Fitting a minibinder to a lipocalin-like protein

A protein surface that mixes greasy side chains with asparagines and acids poses an awkward chemical problem. A binder has to cover the nonpolar parts while replacing the hydrogen bonds that nearby polar groups would otherwise make with water. Our target, a lipocalin-like domain-containing protein from Flavobacteriaceae, offers such a surface, built from helix, strand and loops.

Target sequence: MKKYFLSVFSLVLLLAACSTDGDDNNEANDASSLVGTWAMTDVRFDDDPNNTSLNLADEIVDALVMENCFLVNFTFNADGTASADNKVNYLEVNAGPNGLDVPCPTQSDIESTLWSLNGNQLTFINDNQEEETITIQLDGNTLIIAGEDIDANNYTGAEVVFTKQ

Starting minibinder, 82 residues: MEIVEAENYEELEEYLRRNNYPSFNVEPDDEYEYEVVKPPFSDLPIIMRELREAGFEFVSLRVVEDEDGTPKVVAIFRRRRR

Predicted starting complex, target first:
């Protein structure tokens, strides 16, 4: 279990979220472009042009997406809060007679944070209670985040693709 | 990446029990030897290809937390003992 440093509130983010008098129109526009719920629909791994065989990772993600089951969901709220709904810890995959058996997990790990967006620079409070800024790719209903920014231990070298729900 | 070889089902079960892993629903079968691998999720395509080339087939996969709380993939493969 990890400790959180509670010594740092992003007071600026809280004040921006609590500023309902409409003085900050530029942040409202940035917030509106990312506000909503985003589901992981694809993971793009490093290119292997000679790989024609079935790979386990693509099969797992594809099976879940076909069942409208998304292992990772981000929700960004207009009030400057965000949450992540992550089913990864509850993933169970078994080989079966007709291919992979990948039931949609019914449990999730929920994490919450504060966020702000300036152009393509997403800033949030990380697990160490420090501000962290990552570069995102946001185009309409598609959000792409480098895998190392999602989970460096599992997704380094990949792009993780989210679709607005 | 850690790779664990088990010459039979009994060795596999002892390894899983020793690590307090959840059930992998592996049916006992004395005709097989097993490999347990713990790759990053993004390495699964490469690992699957390499193990298939060595004659292994996928059995099951779970995600477990390491001592830091970081999710880790644990995947079990098997092939008939030669």
């Amino acid at each position: 279990m990890k400790k959180y440093f509670l010594s740092v509130f992003s007071l600026v983010l809280l004040l921006a979220a609590c500023s309902t008098d409409g003085d900050d129109n530029n942040e409202a526009n940035d917030a509106s472009s990312l506000v909503g719920t985003w589901a992981m629909t694809d993971v793009r791994f490093d290119d292997d042009p000679n790989n024609t065989s079935l790979n386990l990772a693509d099969e797992i993600v594809d099976a879940l997406v076909m069942e409208n089951c998304f292992l990772v969901n981000f929700t960004f709220n207009a009030d400057g809060t965000a949450s992540a709904d992550n089913k990864v810890n509850y993933l169970e995959v078994n080989a079966g007679p007709n291919g992979l058996d990948v039931p949609c997990p019914t449990q999730s790990d929920i994490e919450s944070t504060l966020w702000s967006l300036n152009g393509n620079q997403l800033t949030f409070i990380n697990d160490n209670q420090e501000e962290e800024t990552i570069t995102i790719q946001l185009d309409g209903n598609t959000l792409i985040i480098a895998g190392e920014d999602i989970d460096a231990n599992n997704y380094t070298g990949a792009e993780v693709v989210f679709t607005k729900q | 990446m850690e790779i664990v070889e088990a010459e039979n089902y009994e060795e596999l079960e002892e390894y899983l029990r020793r690590n307090n892993y959840p059930s992998f629903n592996v049916e006992p079968d004395d005709e097989y030897e097993y490999e347990v691998v713990k790759p990053p999720f993004s390495d699964l395509p490469i690992i699957m290809r390499e193990l298939r080339e060595a004659g292994f087939e996928f059995v099951s996969l779970r995600v477990v937390e390491d001592e830091d709380g970081t999710p880790k993939v644990v995947a079990i493969f098997r092939r008939r003992r030669r």

All structures and outcomes here come from a structure prediction model rather than measurement, and real binding may differ.

At the start, the binder's third strand pairs with a target strand, with Val59 and Leu61 making backbone hydrogen bonds to the target's Ala95 and Val93. The binder's second helix lies against the target's Leu56 and Ala57, and its first turn meets the target's Asn154. Each variant is compared with the parent sequence, the most favored design up to that point. Mutations always refer to the binder.

1. R49K with V59I is predicted to be tolerated, and the parent sequence stays. In the second helix, Arg49 only grazes the target, whereas lysine forms a salt bridge with the target's Asp48 and rests against its Asn51. That brings no net gain, perhaps because exposed charges are already well served by water. In the third strand, Ile59 keeps valine's backbone bond to the target's Ala95.

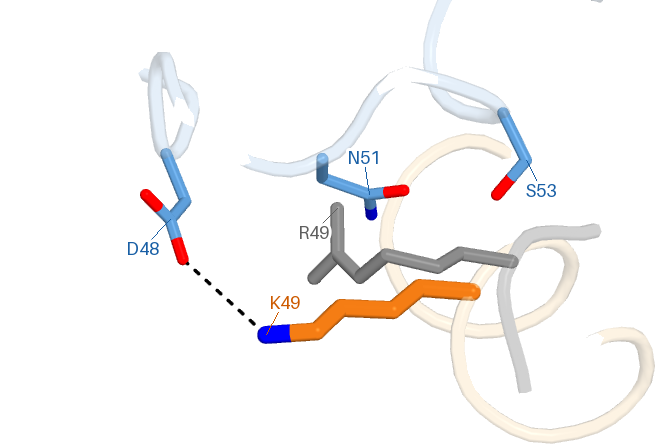
R49K beside the target's Asp48, Asn51 and Ser53, with the old side chain in gray, the new one in orange and target residues in blue. Dashes in these pictures mark polar contacts in a single prediction; the text goes by what most predictions agree on, which may be fewer bonds.

2. With L61A and E65N, the modelled interaction is about as strong as before, so neither is kept. Both sit in the third strand. Ala61 retains the backbone pairing with the target's Val93 but loses leucine's side-chain contact with it. Asn65 removes a negative charge near the target's Asp109, yet also gives up glutamate's hydrogen bond to the target's Asn89. The binder repositions slightly or absorbs offsetting effects; its placement does change, which makes the mutations hard to judge separately.

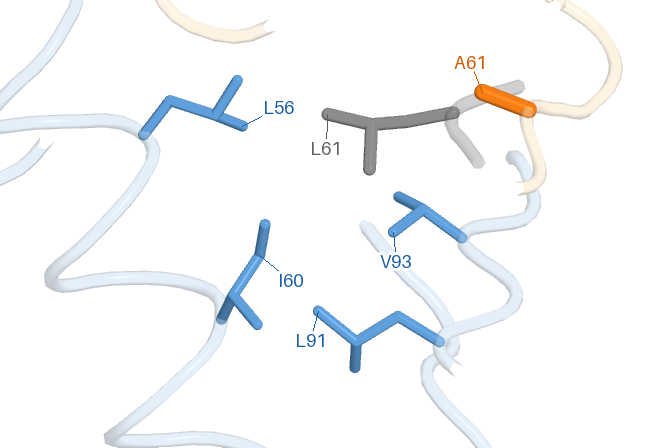
L61A with the target's Leu56, Ile60, Leu91 and Val93.

3. F41L and D68N leave the calculation indifferent and are not carried forward. At the start of the second helix, leucine still reaches the target's Ala57, Asn154 and Tyr155, although Phe41's contact with the target's Phe45 and its backbone bonds to Asn154 disappear. A sizeable aliphatic group seems able to stand in for the ring. Loop residue 68 has little to do with the target in either form.

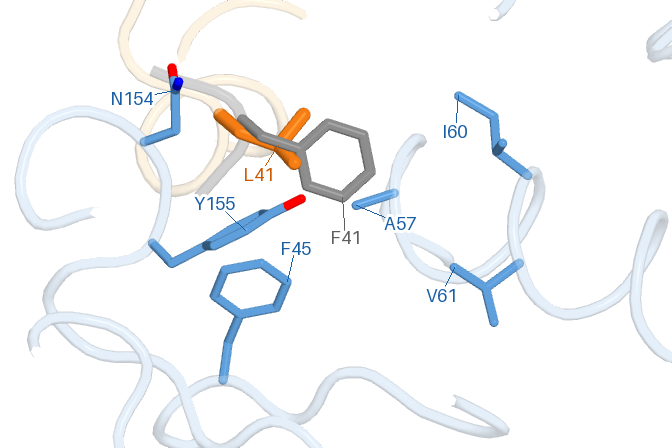
F41L among the target's Phe45, Ala57, Asn154 and Tyr155.

4. E65K together with P71R is expected to help, and this becomes the parent sequence. Pro71, in the fourth strand, offers only a backbone hydrogen bond to the target's Asn154. Arginine lies along the target's Val88, hydrogen bonds to Asn89 and forms a salt bridge with Asp151. Meanwhile Lys65 all but leaves the target's Asn89 and removes the like charge near Asp109. Positive charge plausibly suits this acidic neighborhood, but the credit belongs to the pair.

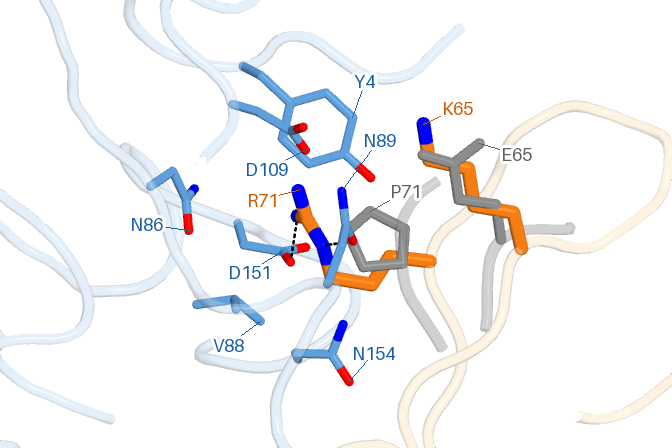
P71R and E65K near the target's Val88, Asn89, Asp109 and Asp151.

5. P45G makes the design more likely to bind, by the model, and is carried forward. Pro45, in the second helix, rests against the target's Asn55, which glycine scarcely reaches. The gains appear nearby, where the binder's Leu44 settles against the target's Ala57 and the binder's Met48 against Leu56. Glycine is usually a poor helix former, but removing the proline ring may let this helix sit more snugly.

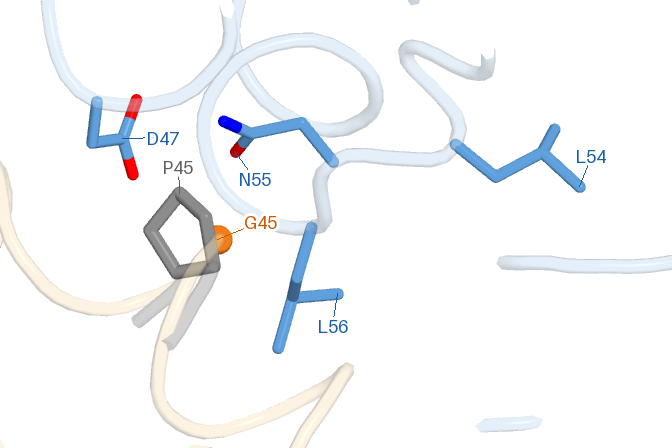
P45G facing the target's Leu54, Asn55 and Leu56.

6. P40F is predicted to be severely damaging and is dropped. Pro40, in the loop before the second helix, only brushes the target's Asn153 and Asn154. Phenylalanine makes firmer contact with Asn153, but the binder moves. Its Phe41 leaves the target's Ala57 and Tyr155 for Leu91, and its Ser42 loses the target's Phe45. In this sequence, the new contact seems to come at the cost of the helix's seating.

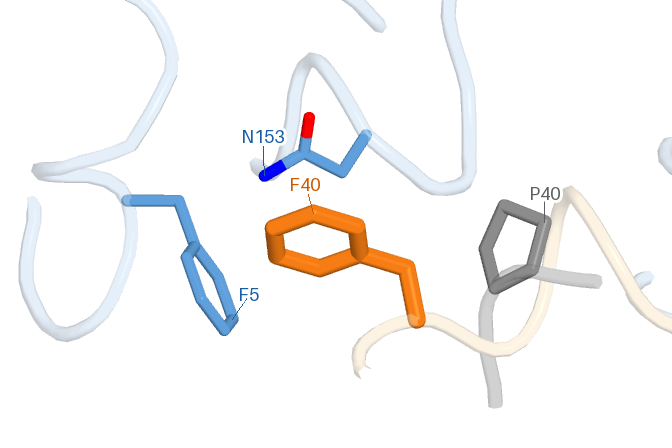
P40F with the target's Phe5 and Asn153, the old binder overlaid on the new pose.

7. P40F combined with M48R is strongly disfavored by the calculation, so the parent sequence stands. Phe40 now makes only glancing contact with the target's Asn153 and Asn154. In the second helix, Arg48 trades methionine's nonpolar contact with the target's Leu56 for a salt bridge to Glu59. The binder again moves, its Phe41 meets the target's Leu91, and its Ser42 loses its hydrogen bonds to the target's Asn154. Since P40F alone does similar harm, arginine need not be to blame.

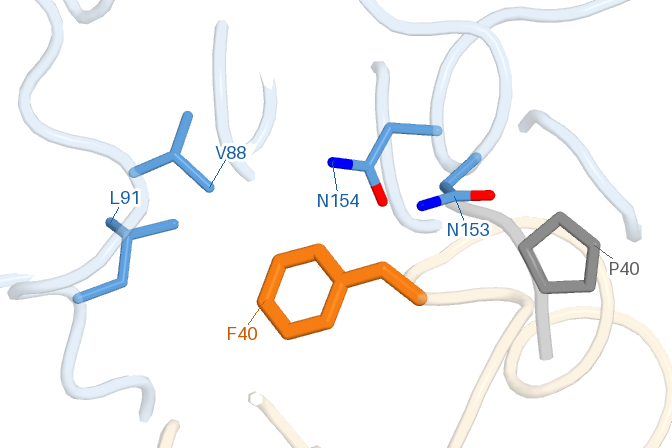
P40F near the target's Val88, Leu91, Asn153 and Asn154.

8. S42K is expected neither to help nor to hurt, and is not kept. Near the start of the second helix, Ser42 bonds to the backbone of the target's Asn154 through both its side chain and its own backbone. Lysine keeps the backbone bond, stays against the target's Phe45 and lays its side chain along Asn154. The serine hydroxyl appears dispensable here.

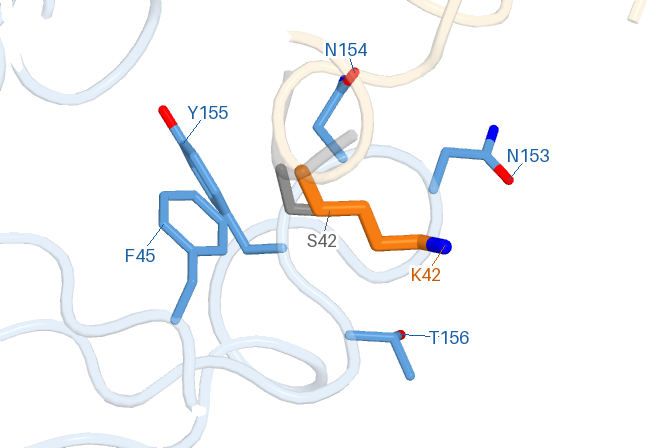
S42K beside the target's Phe45, Asn154 and Tyr155.

9. Under F41P and S42N, the modelled interaction gets weaker, and both are discarded. Phe41 loses its nonpolar contacts with the target's Ala57, Val61 and Tyr155, leaving proline against Asn153. Proline also has no backbone NH to donate. Asn42 keeps none of serine's bonds to the target's Asn154. As the binder moves, its Leu44 and Phe58 come away from the target's Leu56, suggesting that this helix turn helps to position more distant contacts.

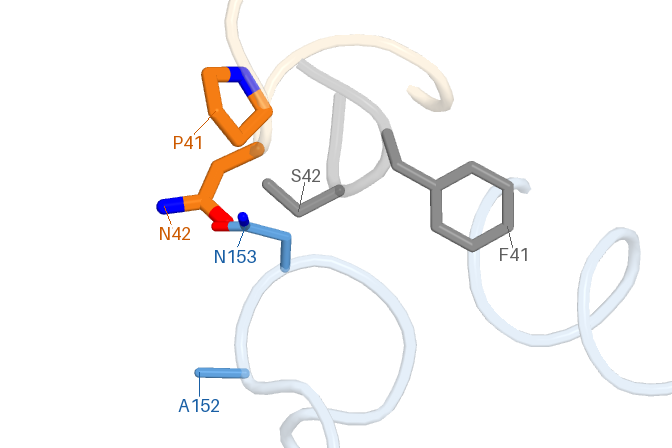
F41P and S42N by the target's Ala152 and Asn153, with the old binder overlaid on the new pose.

10. S42K with A54E is predicted to be tolerated, without displacing the parent sequence. Lys42 again preserves the backbone bond to the target's Asn154 and the contact with Phe45, this time also reaching Thr156. Position 54, farther along the second helix, makes no lasting contact as either alanine or glutamate.

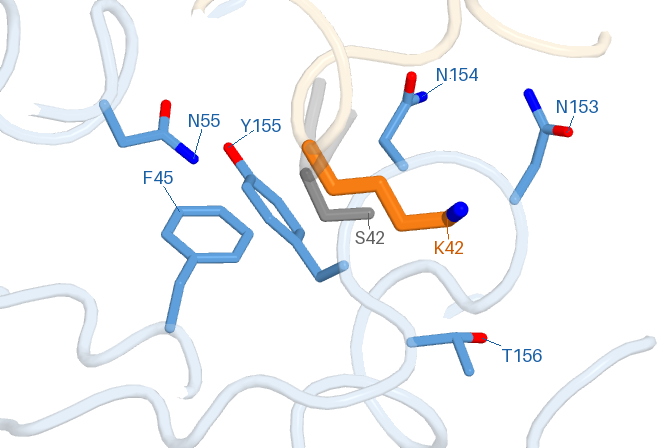
S42K with the target's Phe45, Asn154 and Thr156.

11. P39T, P40F and I46Q together are predicted to be advantageous, giving a new parent sequence. Thr39, ending the second strand, and Gln46, in the second helix, lose the faint contacts of their predecessors with the target's Asn154 and Asp47, respectively. Phe40 lies against the target's Asn153. The binder moves, but now its Phe41 gains the target's Leu56, and its Ser42 bonds to the backbone of the target's Asn153 instead of Asn154. The contacts do not settle why P40F fares so differently here. Replacing the adjacent proline may give the loop room to adjust, though I46Q could also matter.

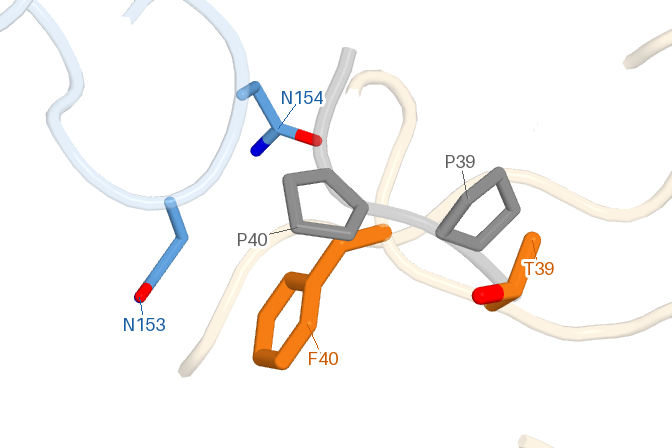
P40F and P39T beside the target's Asn153 and Asn154.

12. M48R alone leaves the design about as likely to bind, by the model, and methionine stays. This time arginine keeps the contact with the target's Leu56 while adding the salt bridge to Glu59. Its long aliphatic stem can apparently do methionine's job, but the extra charge pair earns no clear advantage.

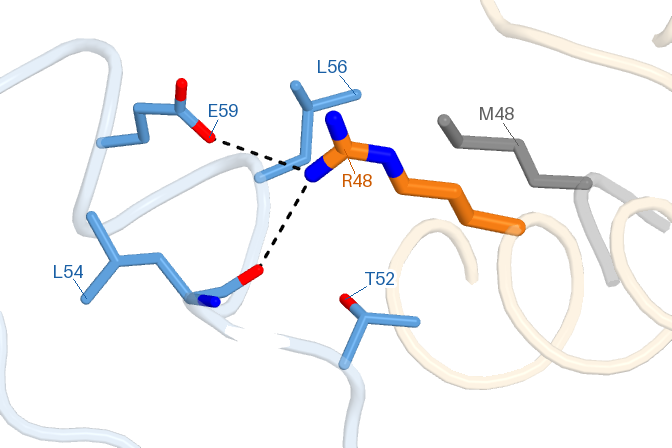
M48R with the target's Leu56 and Glu59.

13. The combination of F41V, R49Y and V59Y is expected to hurt and is set aside. Val41 keeps the target's Asn154 and picks up Tyr155, but loses Phe41's contacts with Leu56 and Ala57 and its backbone bond to Ser53. Tyr49 has no stable partner where arginine grazed the target, and Tyr59 maintains the backbone pairing with the target's Ala95. The short, branched valine is a plausible cause, although the tyrosines cannot be cleared.

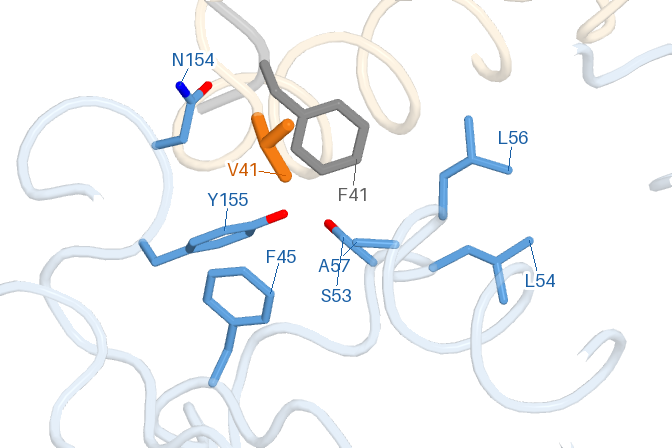
F41V near the target's Ser53, Leu56, Ala57, Asn154 and Tyr155.

14. The calculation disfavors F24L, F41A and S60N as a set, and the parent sequence is unchanged. Ala41 holds only the target's Asn154, giving up Ser53, Leu56 and Ala57. Loop residue Leu24 loses phenylalanine's marginal contact with the target's Asn94, while Asn60 in the third strand touches Asn94 just as serine does. The main visible loss is again at position 41, though it is not tested alone.

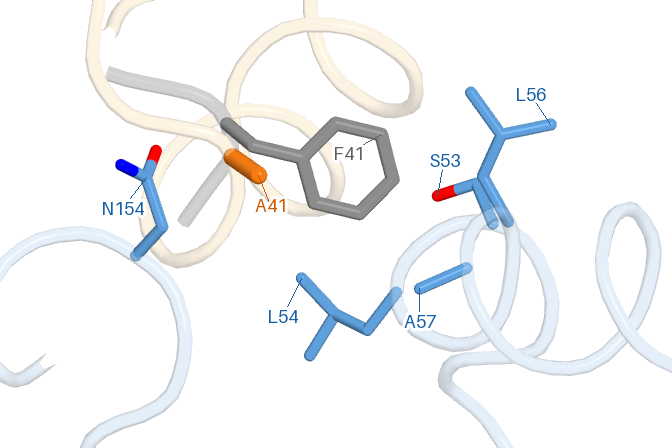
F41A with the target's Ser53, Leu56, Ala57 and Asn154.

15. F41L with R71Q leaves the modelled interaction essentially level, so neither is adopted. Leu41 loses the target's Leu56 and Ala57, but gains Tyr155 and keeps the backbone bonds to Ser53 and Asn154. Gln71 retains its backbone bond to the target's Asn154 while giving up arginine's contacts with Val88, Asn89 and Asp151, and the binder's Val63 takes up contact with Val88. The salt bridge therefore looks optional in this setting.

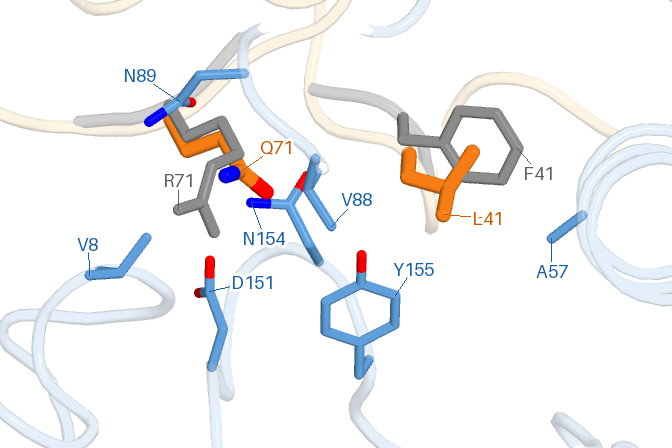
F41L and R71Q with the target's Val88, Asn89, Asp151, Asn154 and Tyr155.

The most favored design is variant 11, which carries P39T, P40F, P45G, I46Q, E65K and P71R. It is predicted to be far more likely to bind than the starting design, and the model is confident in its interface.

Final sequence: MEIVEAENYEELEEYLRRNNYPSFNVEPDDEYEYEVVKTFFSDLGQIMRELREAGFEFVSLRVVKDEDGTRKVVAIFRRRRR

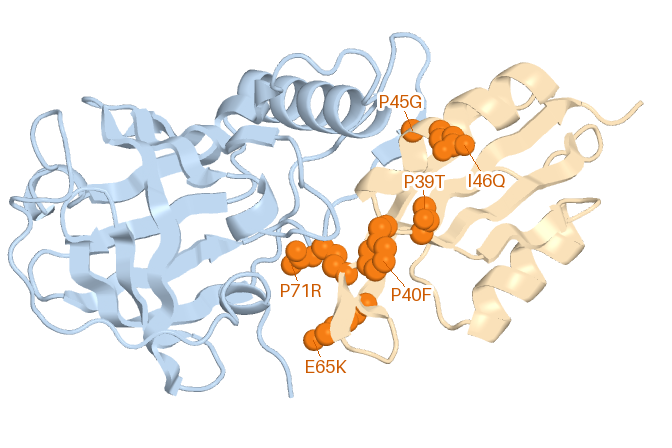
The whole final complex, with the target in pale blue, the binder in pale orange and side chains that differ from the start as orange spheres.

What does this target want? The predictions favor a binder strand whose backbone, at positions 59 and 61, pairs with the target's Ala95 and Val93. Side chains there have some latitude, since Ile59 and Ala61 each appear in tolerated variants. Alongside, the binder's Phe58 covers the target's Val93 and Leu100, and its Arg62 hydrogen bonds to the target's Val93 and Asn94, although neither is ever mutated.

On the helix, the model prefers a large hydrophobic residue at binder position 41, phenylalanine or leucine, with backbone access to the target's Asn154. Serine or lysine suits position 42, glycine is favored over proline at 45, and a long side chain at 48 covers the target's Leu56. Near the target's Asn89, Asp109 and Asp151, Lys65 and Arg71 are favored as a pair, though glutamine can later replace the arginine.

The predictions argue for avoiding proline, valine or alanine at position 41, each seen only in disfavored combinations, and for using Phe40 only in the company of Thr39 and Gln46. Extra salt bridges from positions 48 and 49 bring no predicted gain. Keeping the helix well seated beside the paired strand appears to matter more.